User: A tryptophan sits among nonpolar side chains on a strand of my target, a bacterial ammonia monooxygenase, with charged residues around it. What does a nanobody need to bind there?

Target sequence: MSASGILRRAEGGRVLFWCPGCDGAHAVNVGPGGWSFNGDFERPTFLPSVLVRYDGSDAGKDGAPPAVCHSFVTDGEIRYLNDCTHALAGQTVPLKDFDAD

Starting nanobody: EVQLVESGGGLVQPGGSLTLSCAASGFTRDRYVVAWYRQAPGKKRELVAGIYSGGITYYDDSVKGRFTISRDNAKNSVYLQMNSLRAEDTAVYYCARAFLTTDGIIADVWGQGTLVTVSS

Predicted starting complex, target first:
Amino acid sequence: MSASGILRRAEGGRVLFWCPGCDGAHAVNVGPGGWSFNGDFERPTFLPSVLVRYDGSDAGKDGAPPAVCHSFVTDGEIRYLNDCTHALAGQTVPLKDFDAD
Amino acid sequence: EVQLVESGGGLVQPGGSLTLSCAASGFTRDRYVVAWYRQAPGKKRELVAGIYSGGITYYDDSVKGRFTISRDNAKNSVYLQMNSLRAEDTAVYYCARAFLTTDGIIADVWGQGTLVTVSS
Repeated sequence: MSASGILRRAEGGRVLFWCPGCDGAHAVNVGPGGWSFNGDFERPTFLPSVLVRYDGSDAGKDGAPPAVCHSFVTDGEIRYLNDCTHALAGQTVPLKDFDAD
Repeated sequence: EVQLVESGGGLVQPGGSLTLSCAASGFTRDRYVVAWYRQAPGKKRELVAGIYSGGITYYDDSVKGRFTISRDNAKNSVYLQMNSLRAEDTAVYYCARAFLTTDGIIADVWGQGTLVTVSS
């Protein structure tokens, strides 16, 4: 009996989670030299923060990611810092299954 | 479940053409890439082309102008049209589900691969 998957394993020692603020996947490298990971695929914690930058002139427009997404993932929740340039800045929301509708 | 099934590989002469197909199903997100990778003997698997769910395409410089990636949403299929084939295009070609990240296009699901041999 399989559980719903918050995280996806991916190539290169990476783990993916779905970021609702960016409406897209974020990758974290959990191998040596990468993020610390509590090993809990249902309620993940990663350290340190996850900072994603997009420098394109189309940032935040249809089809392009926000310029800044800065978050902590703790116990299966994503807490967005105030420097995020998307609508969930400053909010905390639960992570959903990576392949959810 | 996510499934990817390649077809269309075979033996072709230099300068010839071949169309690879990828039947791709089970995707529940609307932001993804379907990508073609290839792996020649003794080399690392390399990204060849990709098509984002919104229609934007990517090509490796070695195949630009010769290969075209396209999608038929009604058939849940992605195609790689390969023209002007060269011996160095000989490889196992893999279809993959991938996502655009700050680390680039990152695949999480792979097909079984289809062999393309370009030889006279």

Expert: The complexes here are computer models, so every structure and binding outcome is a prediction, not a measurement. Numbering runs sequentially along each chain, without an antibody scheme. The tryptophan is the target's W18, and the binder meets it with R29 from CDR1 and F99 from CDR3. CDR1 also reaches the target's acidic tail, while CDR3 lies across strands bearing the target's R8 and R14.

User: Take T to K at position 28 and F to Y at position 99 of the binder. T28 hydrogen-bonds to the target's D99 backbone, and F99 rests against the target's L16, W18, A25 and F98. Is this mutant tighter or looser than the start?

Expert: Looser, by prediction, so the start remains the running best. No reliable pose emerges. The tyrosine hydroxyl may suit that nonpolar patch poorly, but either substitution could be responsible.

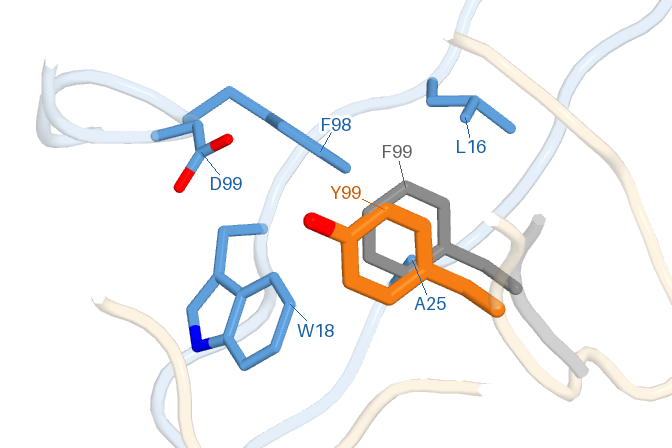
F to Y at position 99, with the old side chain gray, the new one orange, and target L16, W18, A25 and F98 blue. Dashes in these pictures mark polar contacts in a single prediction; the discussion ignores those that don't recur across predictions.

User: In CDR3, R97 forms a salt bridge with target D99 and sits near target R8, while the A107 backbone hydrogen-bonds to target E11. Would R to W at position 97 with A to M at position 107 hurt binding?

Expert: Yes, it's predicted to hurt badly. The mutant's placement is uncertain. Tryptophan removes a like charge near R8, but perhaps the lost salt bridge or added bulk matters more.

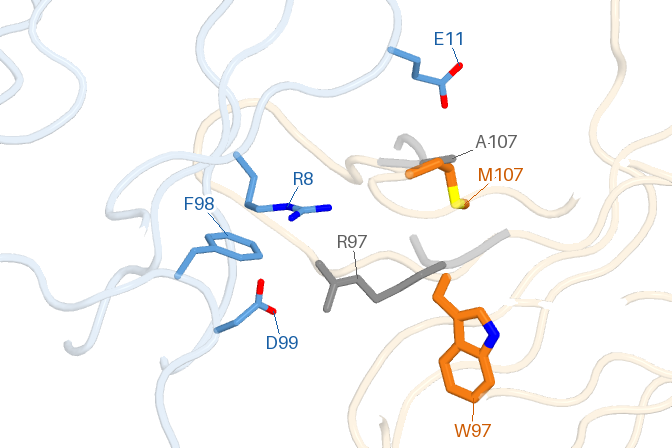
R to W at position 97 and A to M at position 107, overlaid on the starting pose by target R8, E11 and D99.

User: R29 lies against target W18 and hydrogen-bonds to the tail's backbone at D97, F98 and A100. In CDR3, T101 touches target A27. What happens with R to M at position 29 and T to I at position 101?

Expert: Binding likely drops sharply. There are no dependable contacts to inspect, though methionine cannot donate arginine's hydrogen bonds, which could release the tail.

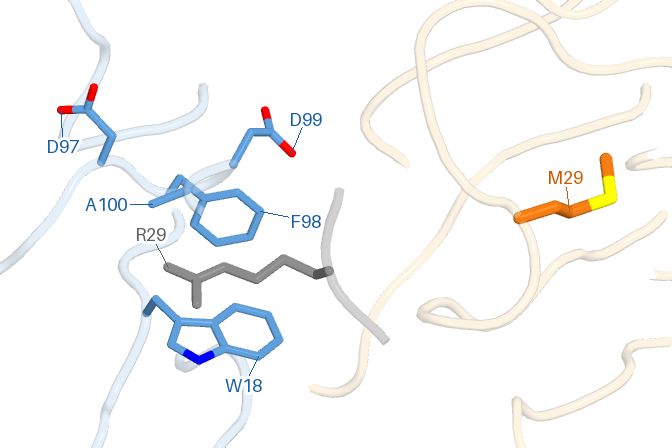
R to M at position 29, overlaid on the starting pose by target W18, D97, F98 and A100.

User: In CDR3, L100 grazes target A25, while D108 pairs with target R8 and touches A10. How do L to V at position 100 and D to E at position 108 change affinity?

Expert: They lower predicted affinity greatly. Both substitutions are conservative, and without a trustworthy pose the size of the loss goes unexplained.

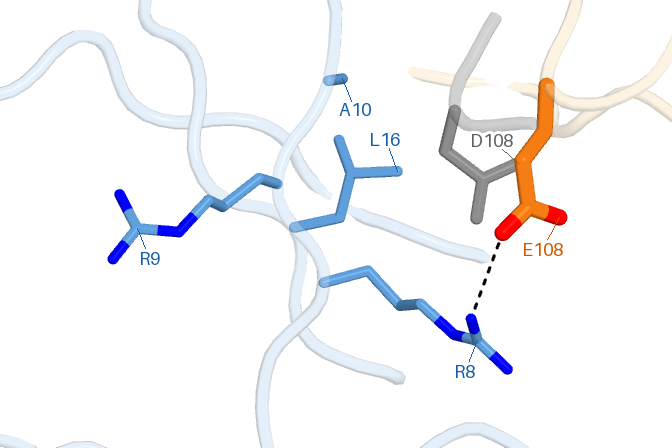
D to E at position 108, beside target R8, A10 and L16.

User: Do R to Y at position 29 and D to N at position 108 cost anything? The old residues hold the target's W18 and tail, and its R8, respectively.

Expert: Yes, much of the predicted binding is lost, and the model settles on no clear arrangement. Asparagine lacks the charge for a salt bridge, and tyrosine cannot reproduce arginine's hydrogen bonding, so both may contribute.

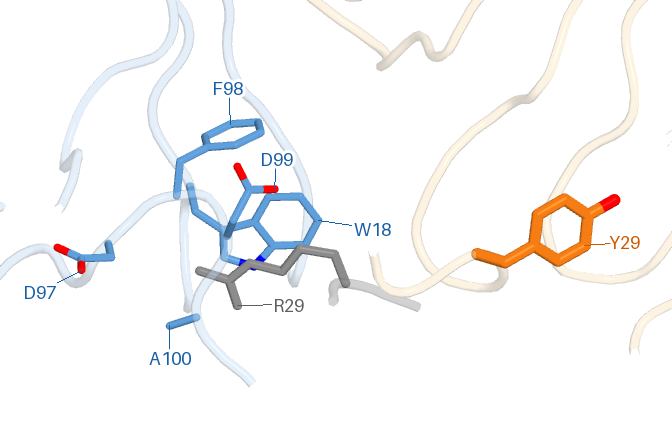
R to Y at position 29, overlaid on the starting pose by target W18 and D97 through A100.

User: Consider F to L at position 99, on the target's W18 patch, with D to Y at position 108, the partner of target R8. Tighter or looser than the running best?

Expert: Far looser, as computed. The new contacts are uncertain. A bulky neutral ring replacing the acid is a plausible cause, though leucine's share is unknown.

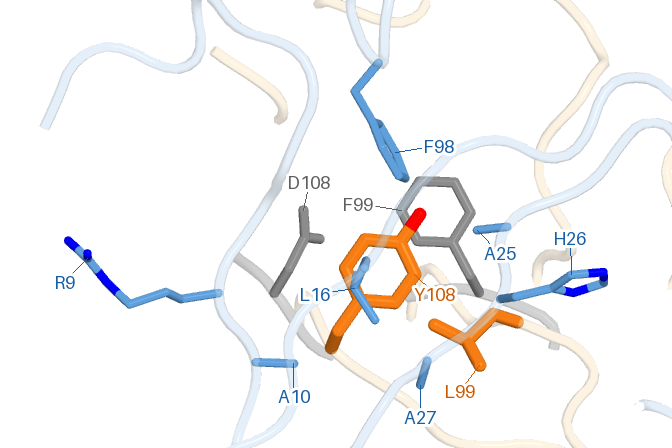
F to L at position 99 and D to Y at position 108, among target A10, L16, A25 and F98.

User: Would R to S at position 29 and A to V at position 107 hurt? R29 holds the target's W18 and tail, and A107 bonds to target E11 through its backbone.

Expert: Yes, a large loss is predicted, with no convincing pose. Serine is probably too short to span W18 and the tail, although valine may also matter.

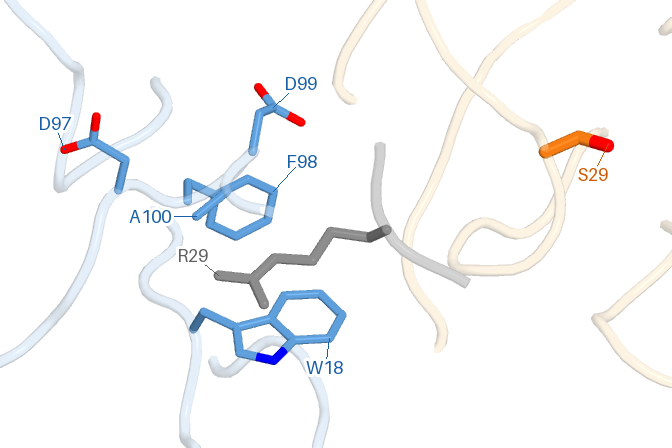
R to S at position 29, overlaid on the starting pose by target W18, D97, F98 and A100.

User: In CDR3, D103 forms a salt bridge with target R14, and A107 has its bonds to target E11. What happens with D to L at position 103 and A to W at position 107?

Expert: Predicted binding goes up, and this mutant becomes the running best. L103 nestles against target R14, A27, V28 and N29, while W107 makes no lasting contact. The pose shifts, bringing binder V2 and F27 onto target D99 and moving binder T28 to target D101. Leucine's broader contact may outweigh the salt bridge, but its effect is not isolated.

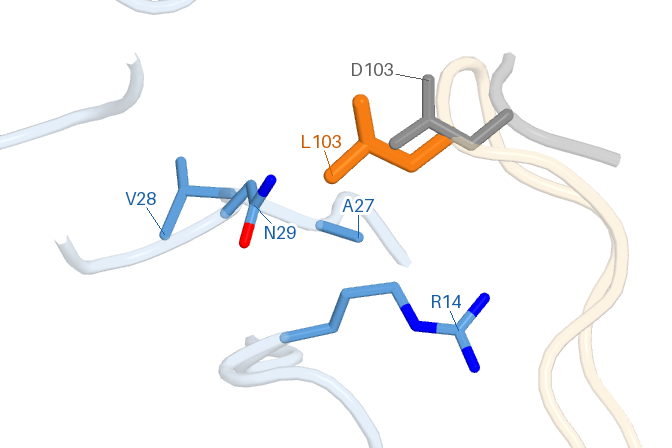
D to L at position 103, beside target R14, A27, V28 and N29.

User: T28 now touches target D101, and Y58 in CDR2 has no steady partner. How do T to K at position 28 and Y to E at position 58 change affinity?

Expert: They raise it in the prediction, and both carry forward. K28 still touches D101, E58 brushes target K61, and binder R31 gains contact with target W18. Neither new residue forms a salt bridge here, but each sits near an opposite charge, which may help.

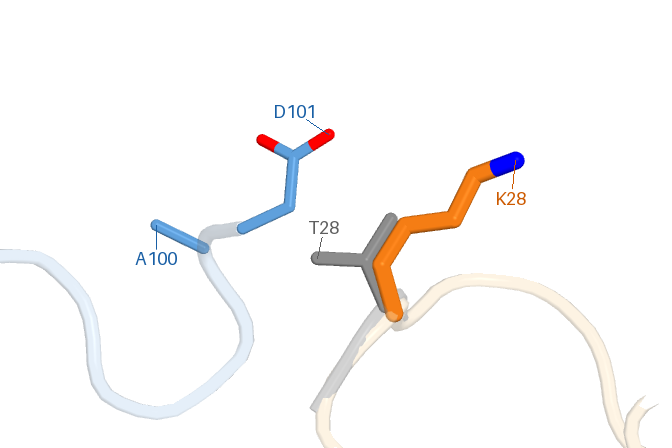
T to K at position 28, beside target A100 and D101.

User: L100 now leans on the target's loop at D58 and K61, and nearby T102 on target V52. Is there a cost to L to H at position 100 with T to S at position 102?

Expert: Yes, modelled binding falls. S102 keeps V52, and H100 hydrogen-bonds to target D58 and the K61 backbone. However, binder R31 loses its salt bridge with target D62, and binder S53 and G54 lose hydrogen bonds to that loop. The new bonds apparently fail to repay those displaced.

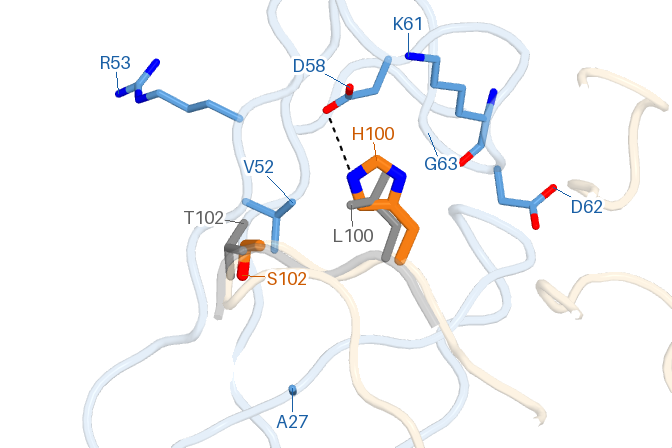
L to H at position 100 and T to S at position 102, with target V52, D58, K61 and D62.

User: I56 in CDR2 touches target K61, and L103 covers target R14 and A27 through N29. With I to R at position 56 and L to D at position 103, is binding tighter or looser?

Expert: Much looser, the prediction says. D103 regains the R14 salt bridge but gives up A27 through N29. R56 only skims target D62, and binder S53 and G54 again lose their loop bonds. The damage could come from both places.

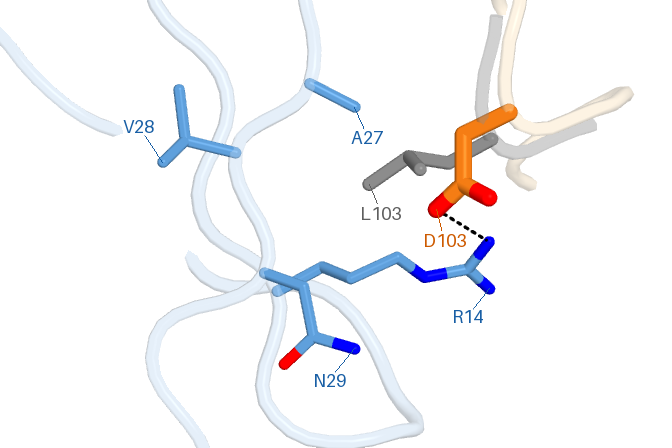
L to D at position 103, beside target R14, A27, V28 and N29.

User: Would R to S at position 29 with L to M at position 103 hurt? R29 still spans the target's W18 and tail, and L103 lies beside target A27.

Expert: Yes, it's expected to hurt severely, and the binder cannot be placed reliably. Methionine stays nonpolar, so I suspect the missing arginine, as in the earlier mutants at position 29.

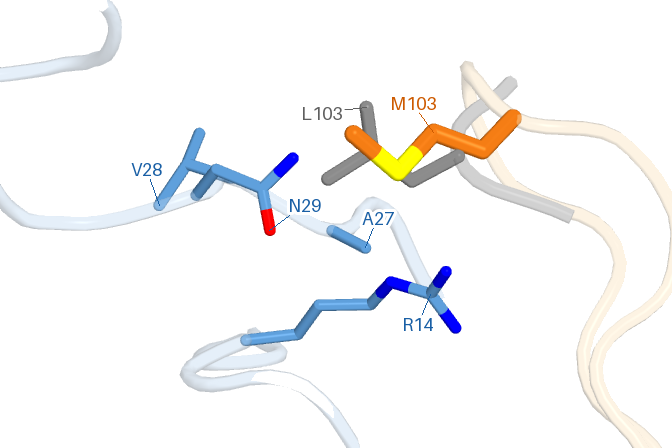
L to M at position 103, beside target R14, A27, V28 and N29.

User: R31 in CDR1 touches target W18, bonds to the C22 backbone and pairs with D62, while R29 holds the tail. What happens with R to V at position 29 and R to Y at position 31?

Expert: Computed binding falls steeply, leaving no credible pose. Removing both positive charges probably weakens attraction to this acidic region, though R31's own importance remains unclear.

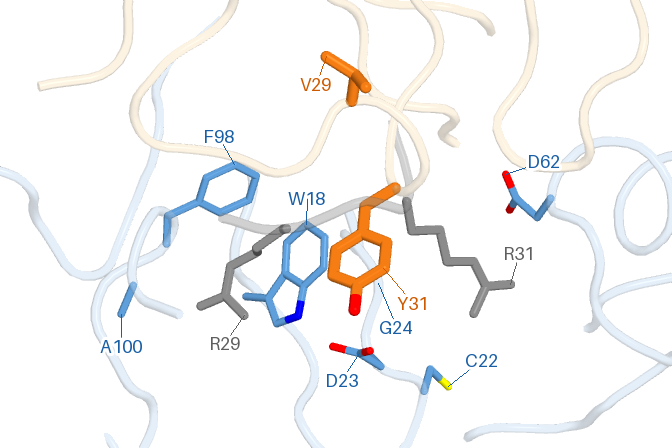
R to V at position 29 and R to Y at position 31, overlaid on the running best's pose by target W18, C22, D62 and F98.

User: How do L to Q at position 103 and W to A at position 107 change affinity? L103 contacts target R14 and A27 through N29, and W107 touches nothing consistently.

Expert: They raise predicted affinity, giving a new running best. Q103 stays against target A27 and hydrogen-bonds to its backbone and to N29. A107 lightly touches target A10, and binder R31 picks up target D23. Glutamine plausibly combines leucine's reach with polar bonding, though shedding the tryptophan may help too.

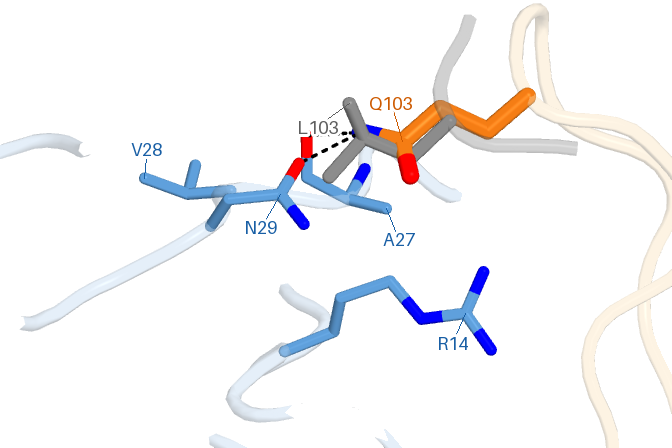
L to Q at position 103, beside target R14, A27, V28 and N29.

User: K28 now rests on target D99, and F99 on target W18, A25 and F98. Do K to R at position 28 and F to V at position 99 cost anything?

Expert: No, predicted binding roughly holds, and the running best is unchanged. R28 bonds to the target's D99 backbone and forms a salt bridge with D101. V99 loses W18 but touches target L16, A25 and F98. A smaller nonpolar residue may suffice, or the substitutions may offset each other.

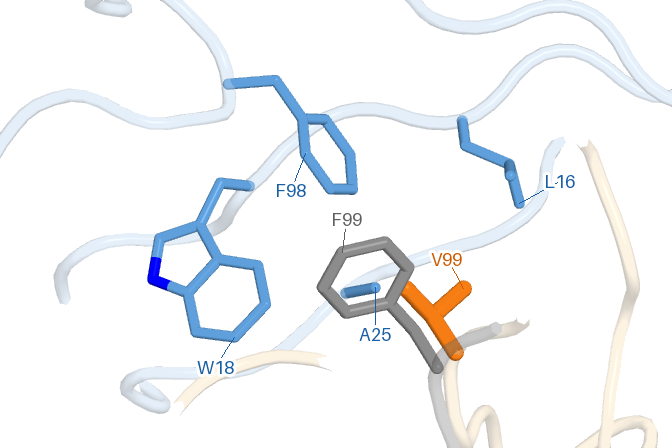
F to V at position 99, among target L16, W18, A25 and F98.

User: E58 now has a salt bridge with target K61, and F99 sits on the W18 patch. Is the mutant with E to Y at position 58 and F to P at position 99 tighter or looser?

Expert: Far looser in the model. Y58 loses K61, and the pose shifts, taking binder R31 away from target D62 and G63. P99 touches the same residues as valine does, so the lost charge pair or proline's constrained backbone seems a likelier cause than side-chain packing.

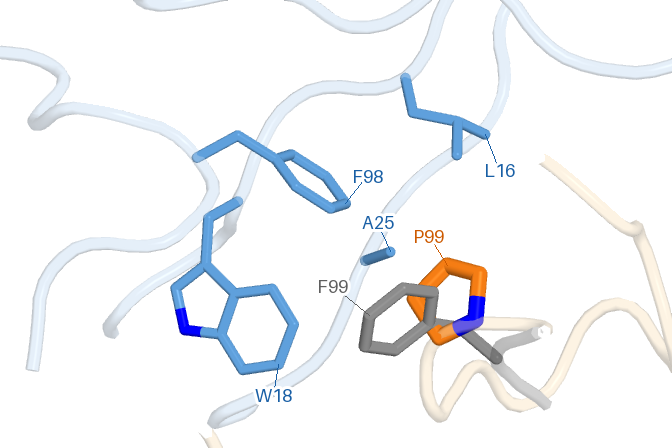
F to P at position 99, among target L16, W18, A25 and F98.

User: Which design ranks highest overall?

Expert: The one with T to K at position 28, Y to E at position 58 and D to Q at position 103, with alanine back at 107. It is predicted to bind far better than the start, and its interface is modelled with confidence.

Its sequence: EVQLVESGGGLVQPGGSLTLSCAASGFKRDRYVVAWYRQAPGKKRELVAGIYSGGITEYDDSVKGRFTISRDNAKNSVYLQMNSLRAEDTAVYYCARAFLTTQGIIADVWGQGTLVTVSS

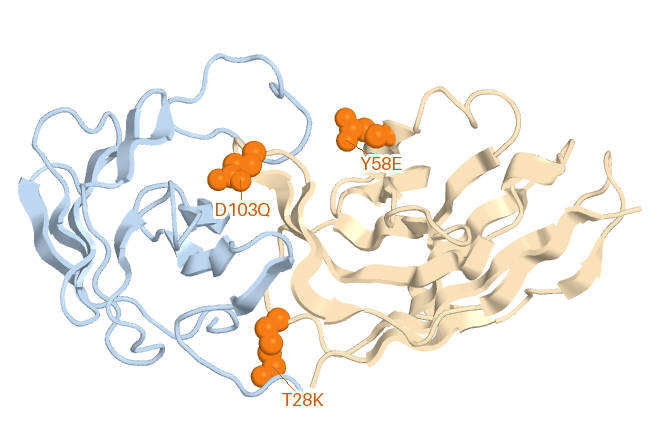
The whole complex, with the target pale blue, the binder pale orange and side chains that differ from the start as orange spheres.

User: So what does this target want from a binder?

Expert: The predictions favor arginine at binder position 29, lying on target W18 and bonding to the tail's backbone, and aspartate at 108, paired with target R8. Every mutant replacing either fares far worse, although each also carries another substitution. Position 99 suits a nonpolar side chain on the W18 patch, with phenylalanine retained and valine tolerated alongside R28. Position 103 does best with neutral glutamine reaching target A27 and N29, even though aspartate there offers a salt bridge.

Around that core, the models favor complementary charges: binder K28, R31 and R97 toward the target's acidic residues, and binder E58 toward target K61. They argue against stripping CDR1 of its arginines, against disturbing CDR2's hold on the target's K61 and D62 loop, and, more tentatively, against tyrosine or proline at binder position 99.